# Mutating a nanobody against a Phytophthora RNase H-like domain

A binder at this site on the reverse transcriptase RNase H-like domain-containing protein of Phytophthora fragariae faces a mixed chemical problem. Helices present nonpolar leucines and methionines beside charged arginines, while a neighbouring strand and loop expose backbone groups that need hydrogen-bond partners once water is displaced.

Target sequence: MLPDTSRPFHVVSDASDFAIGCALMQFDAEGRERVVSYQSRQMKPAEKNYPVHDKELLAMRYALIKFRVYLLGEQTFAVYTDHASLRTAMKSPHLSQRMARWLSFFAEYNCVVHYKPGKN

Starting nanobody (VHH): QVQLQESGGGLVQAGGSLRLSCAASGGTISTYIMAWFRQAPGKAREFAAGINPDGSSTDYEDSVKGRFTISRDNAKNTMYLQMNSLKPEDTAVYYCAAARMVDNPDYHTIRFQVYWGKGTQVTVSS

Computed backbone of the complex, before any changes:
Amino acid sequence: MLPDTSRPFHVVSDASDFAIGCALMQFDAEGRERVVSYQSRQMKPAEKNYPVHDKELLAMRYALIKFRVYLLGEQTFAVYTDHASLRTAMKSPHLSQRMARWLSFFAEYNCVVHYKPGKN
Amino acid sequence: QVQLQESGGGLVQAGGSLRLSCAASGGTISTYIMAWFRQAPGKAREFAAGINPDGSSTDYEDSVKGRFTISRDNAKNTMYLQMNSLKPEDTAVYYCAAARMVDNPDYHTIRFQVYWGKGTQVTVSS
């Protein structure tokens, strides 16, 4: 599907023990969700040892890098993940070193992260 | 809105020490991750040190570990960077940053909220 810059984009990101993946998405005129672009790569050796919430953050960072030309700007876009690991990390007194290190990068974007319902 | 103001920068000889301060106004920093970033001439802004909201966990870029100490005093709404054994490669504009993730459990959403200071120059001469 060719991108339609007149319609909003959203992102789906996910991480596993061995790989990260993301997709740039839009809804078509009939309201159907369509993939504009899909990107994935295997985890680097050092990344395999990251805590789960760091792997989630890594996947989101990867998506923002790969889809930058569509996502930079003032318009808010959604990032969907099926993990609540970031929410859990927010409640911990101990913070991942990745959150502090990547703050300047995430600050360039106007995004809202949506996580899976039912995990408080 | 949280506003951040750095101070304590200046010119110092190699091997010397400086203490930077980041005073916050317009809001309390007690719930924020705080960090120092630095930007040398012609380079990208890079992470130097970070500290969690209650001060119990810290993190450092490898090139400053053992020489720099980040701390915070939430009662004074201020963060600090003690810089010892300074080297010419530490020359940069140093920025403080405050960040948090804001959870809305009714909608299952998280937003990033980040504030930056204006920076303070540190120059280390040989």

All structures and outcomes here come from computation, and none from experiment. Residues are numbered sequentially along each chain, without an antibody numbering scheme.

Initially, the binder's CDR3 loop pairs with the target strand at Val113 and Tyr115 and covers the adjacent helices, while its framework meets target Ala100, Arg101 and Ser104. Each round mutates the baseline, meaning the best binder so far, and is compared with it. Mutations are carried forward only when the variant ranks better.

## Round 1: Ala99Phe

Binder Ala99, in CDR3, rests against target Leu103. Replacing it with phenylalanine is predicted to be neutral. The ring reaches target Ser104 as well, but contacts elsewhere with target Arg101 and Met90 are lost, so gains and losses may cancel.

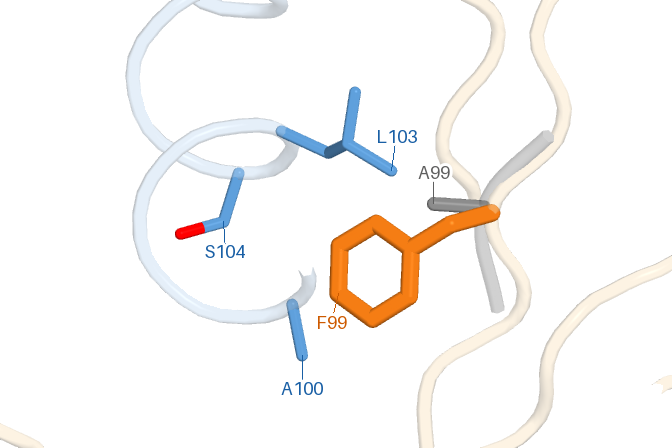
Ala99Phe beside target Ala100, Leu103 and Ser104, with the old side chain in gray, the new one in orange and target residues in blue. Dashes in these pictures mark polar contacts in a single prediction; the text goes by what most predictions agree on, which may be fewer bonds.

## Round 2: Asp103Ser

In CDR3, Asp103 forms a salt bridge with target Arg87, hydrogen-bonds to Tyr115 and touches Met90. With serine here, predicted affinity is far lower. No reliable binding geometry emerges, but the likely cause is removal of the carboxylate that pairs with the arginine.

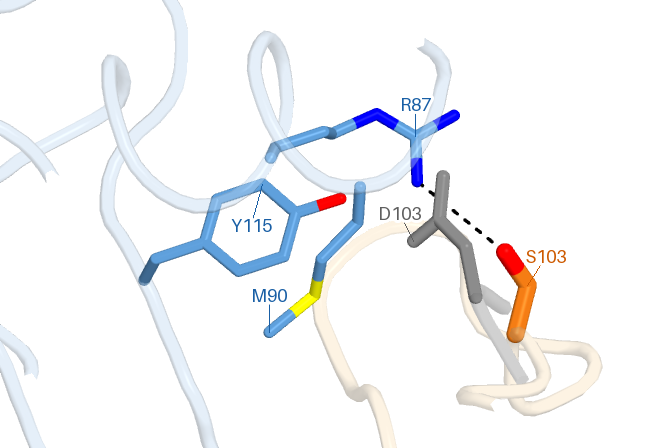
Asp103Ser with target Arg87, Met90 and Tyr115.

## Round 3: Asp54Glu

Asp54, in CDR2, only grazes target Pro93. The glutamate variant ranks about the same. Its longer side chain brushes target Pro93 and His94, probably too lightly to matter.

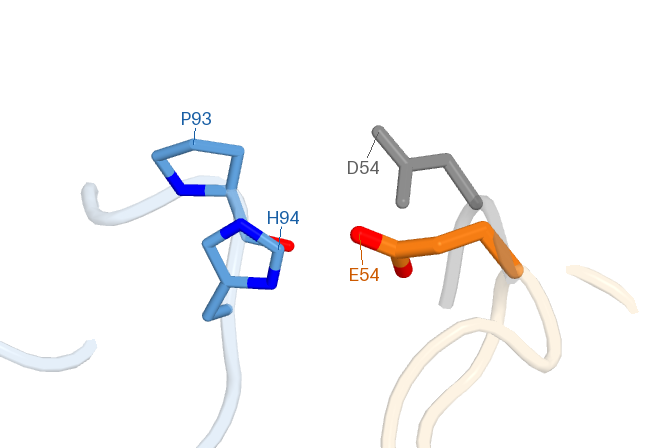
Asp54Glu near target Pro93 and His94.

## Round 4: Arg111Asn

Arg111 of CDR3 lies against Val112 on the target strand. Asparagine is predicted to be tolerated, with no gain. It makes only faint contact with target Cys111 and Val112, suggesting that the arginine's length and charge contribute little.

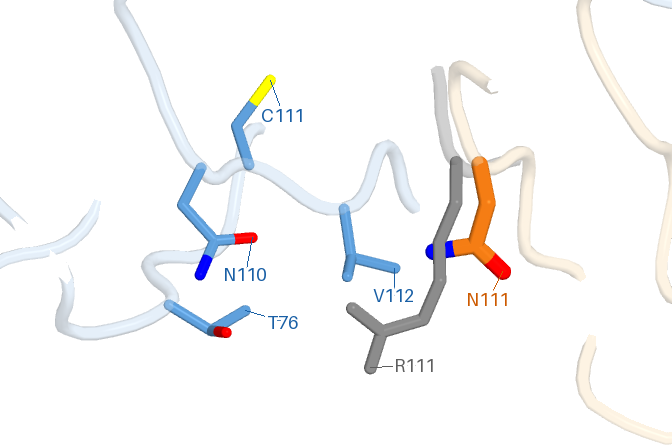
Arg111Asn with target Asn110, Cys111 and Val112.

## Round 5: His108Asn

His108, in CDR3, pairs backbone to backbone with target Tyr115 and sits against Tyr115 and Pro117. Mutation to asparagine is expected to reduce affinity. The pairing survives, and new hydrogen bonds reach target Arg87 and the Tyr115 backbone. However, the Pro117 contact disappears, as does the bond from binder Asp103 to Tyr115. The added polar contacts apparently do not repay these losses.

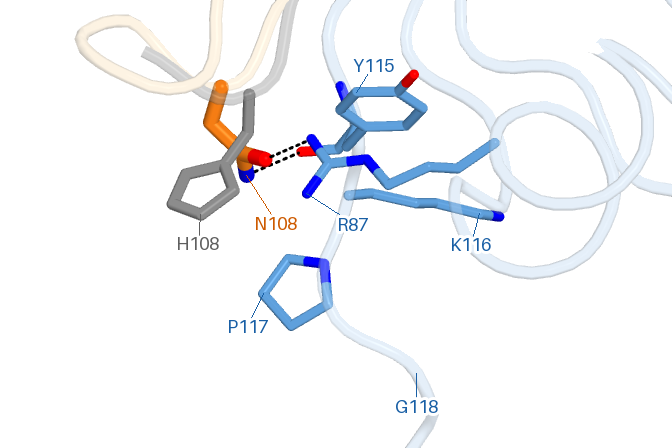
His108Asn with target Arg87, Tyr115 and Pro117.

## Round 6: Ser56Thr/Phe112Trp

Ser56 in CDR2 has no lasting contact with the target, whereas Phe112 in CDR3 nestles among target Met60, Phe106 and Cys111. Together, the mutations leave predicted affinity essentially unchanged. Thr56 remains uninvolved, and Trp112 trades the old partners for target Met99. Elsewhere, binder Thr58 gains a backbone hydrogen bond to target Gln97 while some CDR3 packing is lost. One nonpolar contact may be standing in for another.

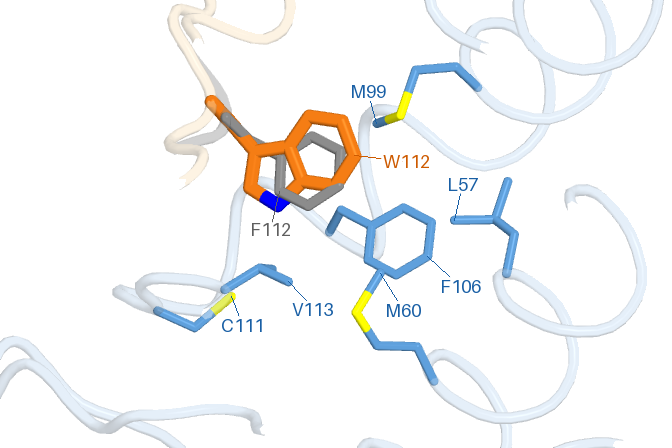
Phe112Trp among target Met60, Met99, Phe106 and Cys111.

## Round 7: Phe112Ile

The same binder phenylalanine, which contacts target Met60, Phe106 and Cys111, now becomes isoleucine. This mutation is predicted to be neutral. Ile112 meets target Met99 and Phe106, so the position seems to accept a sizeable nonpolar side chain without requiring a ring.

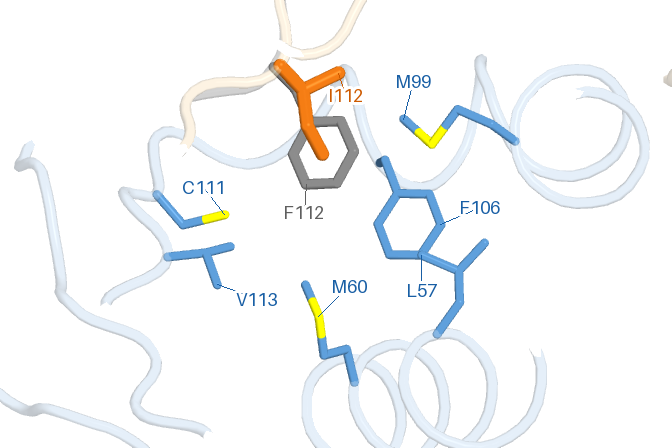
Phe112Ile among target Met60, Met99, Phe106 and Cys111.

## Round 8: Tyr107Ile/Phe112Ser

Both positions lie in CDR3, where Tyr107 skims target His114 and Phe112 covers target Met60, Phe106 and Cys111. The double mutant ranks worse. Neither new residue holds a contact with the target. A small polar serine plausibly leaves uncovered the nonpolar surface that tryptophan and isoleucine can still reach, although Tyr107Ile may share responsibility.

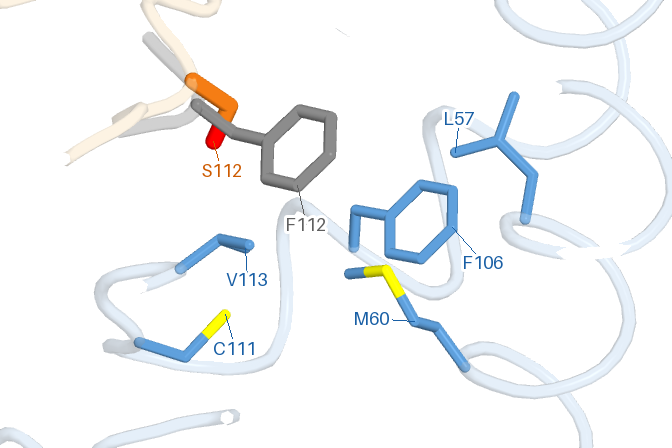
Phe112Ser with target Met60, Phe106 and Cys111.

## Round 9: Asp54Gly/Ser57Thr

These CDR2 residues sit at the rim, with Asp54 just reaching target Pro93 and Ser57 just reaching target His94. The pair of mutations ranks level with the baseline. Gly54 is out of contact, Thr57 leans on target Gln97, and the backbone of binder Thr58 hydrogen-bonds to that glutamine. Such peripheral contacts may be too exposed to water to add much.

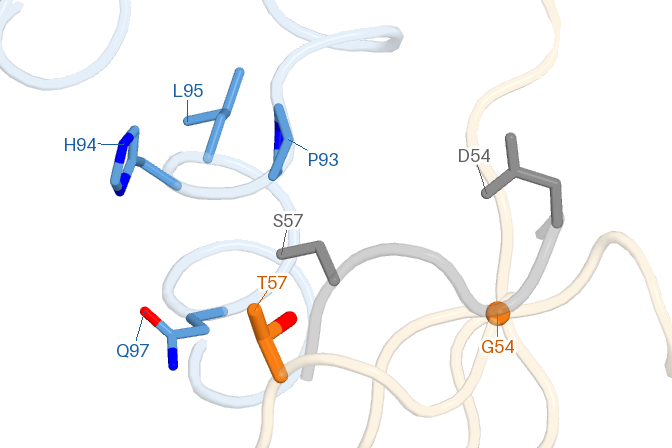
Asp54Gly/Ser57Thr near target Pro93, His94, Leu95 and Gln97.

## Round 10: Met101Arg

Met101 of CDR3 lies against target Met90 and Met99. Arginine in its place is predicted to be deleterious. It hydrogen-bonds to the backbone of target Met90 and contacts Met90 and Lys91, but leaves Met99, and binder Asp103 loses its salt bridge to target Arg87. A positive charge probably suits this nonpolar patch poorly and disturbs the nearby ion pair.

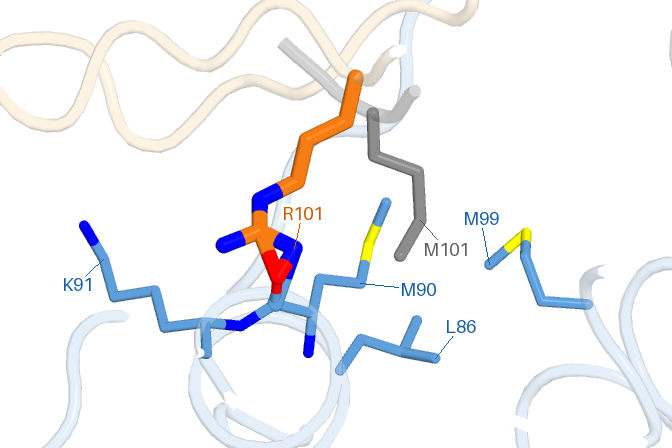
Met101Arg with target Leu86, Met90, Lys91 and Met99.

## Round 11: Pro105Tyr

Pro105, in CDR3, has only glancing contact with target Arg87 and Tyr115. Tyrosine here is expected to leave affinity much as it is. It settles against Arg87, but this additional contact appears to be worth little.

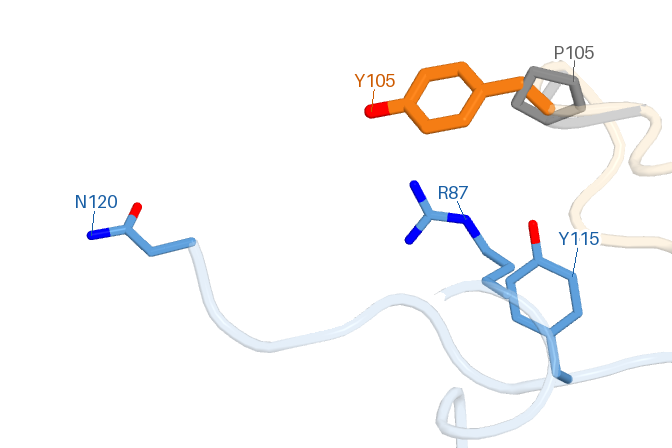
Pro105Tyr near target Arg87, Tyr115 and Asn120.

## Round 12: Asp103Met/Ile110Leu

Within CDR3, Asp103 bonds to target Arg87 and Tyr115. Ile110 contacts target Leu86, Arg87, Met90 and Tyr115 and pairs with the backbone of Val113. The combined mutations are predicted to be severely damaging, and the complex cannot be modelled with confidence. Loss of the carboxylate would explain both this result and that of Asp103Ser, though the effect of Ile110Leu cannot be separated.

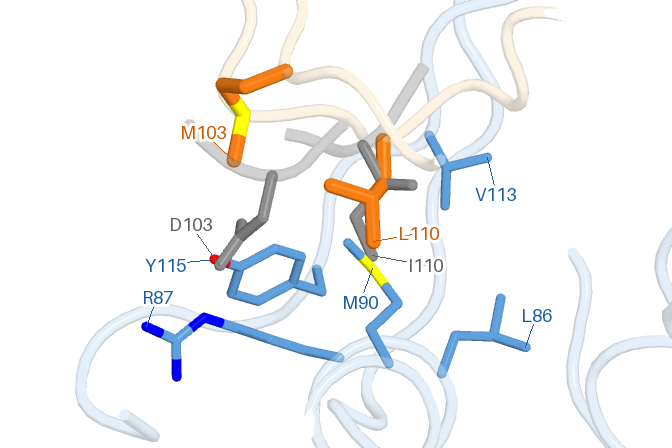
Asp103Met/Ile110Leu laid onto the earlier design's pose, with target Leu86, Arg87, Met90, Val113 and Tyr115.

## Round 13: Val114Phe

Val114, near the end of CDR3, touches target Ala107. The phenylalanine variant ranks better and replaces the starting design as the baseline. The ring spans target Met99, Leu103, Phe106 and Ala107. Binder Ala97 and Trp116 also gain contact with Leu103, while binder Met101 moves from target Met99 to Leu86. The larger side chain probably fills nonpolar space that valine cannot reach.

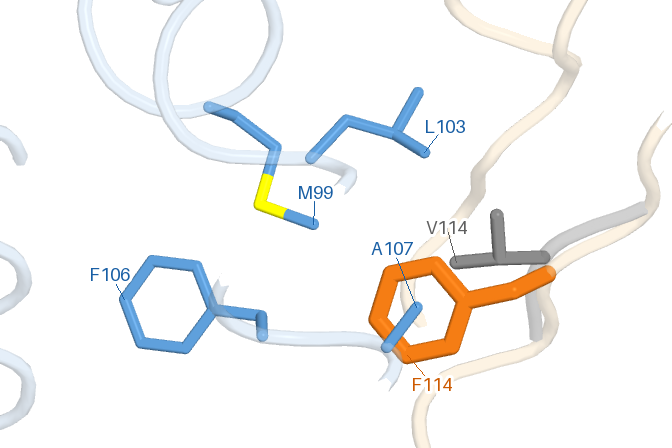
Val114Phe with target Met99, Leu103, Phe106 and Ala107.

## Round 14: Ile33Arg

In the new baseline, Ile33 of CDR1 contacts target Leu95, Met99 and Ala100. Predicted affinity is much lower with arginine. It turns to the backbone of target Met90 and Ser92 for hydrogen bonds, the binder shifts, and framework Phe37 loses target Leu103 and Ser104. A long, charged side chain seems unable to take over isoleucine's nonpolar seat.

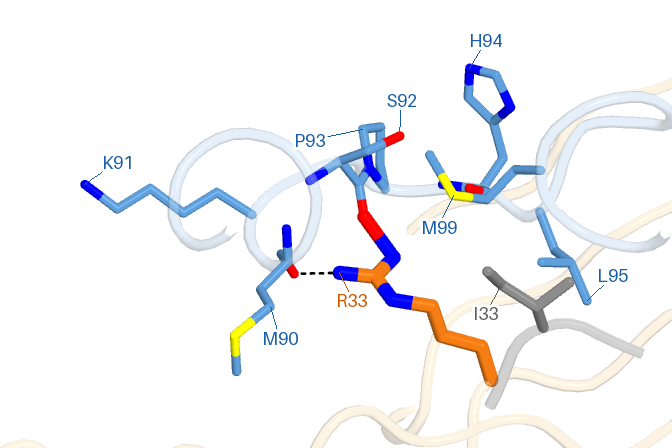
Ile33Arg with target Met90, Ser92, Leu95 and Met99.

## Round 15: Thr31Asp/Gly50Gln

Thr31 in CDR1 makes no persistent contact, and Gly50 in CDR2 scarcely reaches target Ala100. The mutations are predicted to be beneficial, and both join Val114Phe in the baseline. Gln50 hydrogen-bonds to the backbone of target Ser96, Met99 and Ala100 and lies against Arg98 and Met99, while Asp31 only brushes target Met90. The binder repositions, bringing its Ile33 onto Met90 and moving its Phe37 from target Leu103 and Ser104 to Ala100. The glutamine amide may help by satisfying exposed backbone groups, but neither mutation is tested alone.

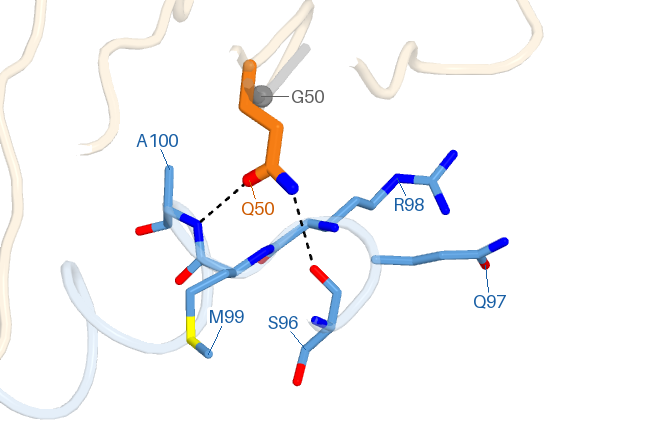
Gly50Gln with target Ser96, Gln97, Arg98, Met99 and Ala100.

## Round 16: Asn52Trp

Asn52, in CDR2, now lightly touches target Leu95. Tryptophan is expected to reduce affinity sharply and is not kept. It covers target Pro93, His94 and Leu95 and hydrogen-bonds to the Pro93 backbone, and some contacts form elsewhere. However, binder Gln50 loses its bond to target Met99, and binder Ile33 and Phe37 lose target Met90 and Ala100, respectively. The bulky ring may pry apart more valuable contacts than it makes.

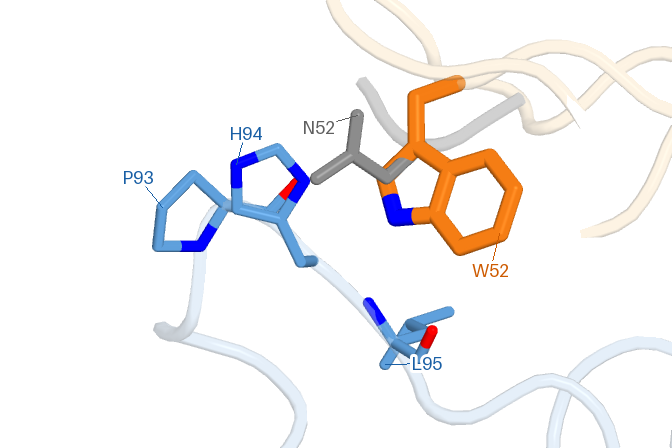
Asn52Trp with target Pro93, His94 and Leu95.

## The design carrying Thr31Asp/Gly50Gln/Val114Phe

Best design overall: QVQLQESGGGLVQAGGSLRLSCAASGGTISDYIMAWFRQAPGKAREFAAQINPDGSSTDYEDSVKGRFTISRDNAKNTMYLQMNSLKPEDTAVYYCAAARMVDNPDYHTIRFQFYWGKGTQVTVSS

This design ranks far better than the start, and its interface is predicted with confidence. In its shifted position, binder Phe114 contacts target Leu103, Ser104 and Ala107. Target Arg98 now lies against framework Phe47 and forms a salt bridge with binder Glu61.

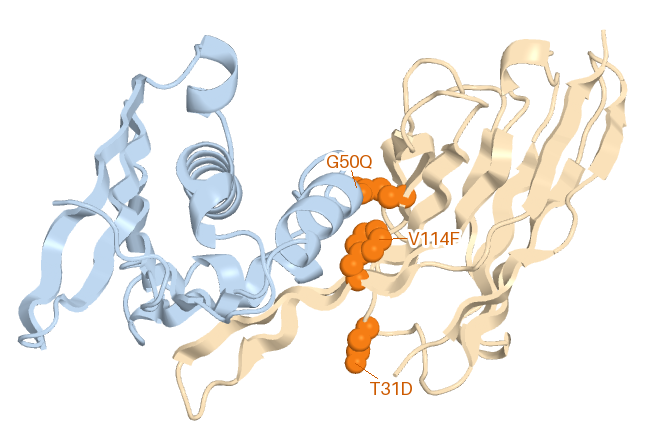
The final complex, with the target in pale blue, the binder in pale orange and the side chains that differ from the start as orange spheres.

## What this target wants from a binder

The predictions favor a nonpolar centre flanked by specific polar contacts. On the binder, the centre calls for phenylalanine at 114, a sizeable hydrophobic residue at 112, and retention of Ile33 and Met101. On one flank, they favor Asp103 for target Arg87 and Tyr115, with binder His108 and Ile110 paired along the target strand. On the other, they favor Gln50 against the target backbone, a preference seen only together with Asp31.

The predictions disfavor removing the carboxylate at binder position 103, placing arginine at 33 or 101, asparagine at 108 or tryptophan at 52, and probably serine at 112. The mutations tried at 54, 56, 57, 99, 105 and 111 make little difference. Extra contacts alone do not ensure higher predicted affinity, so each must be weighed against those it displaces.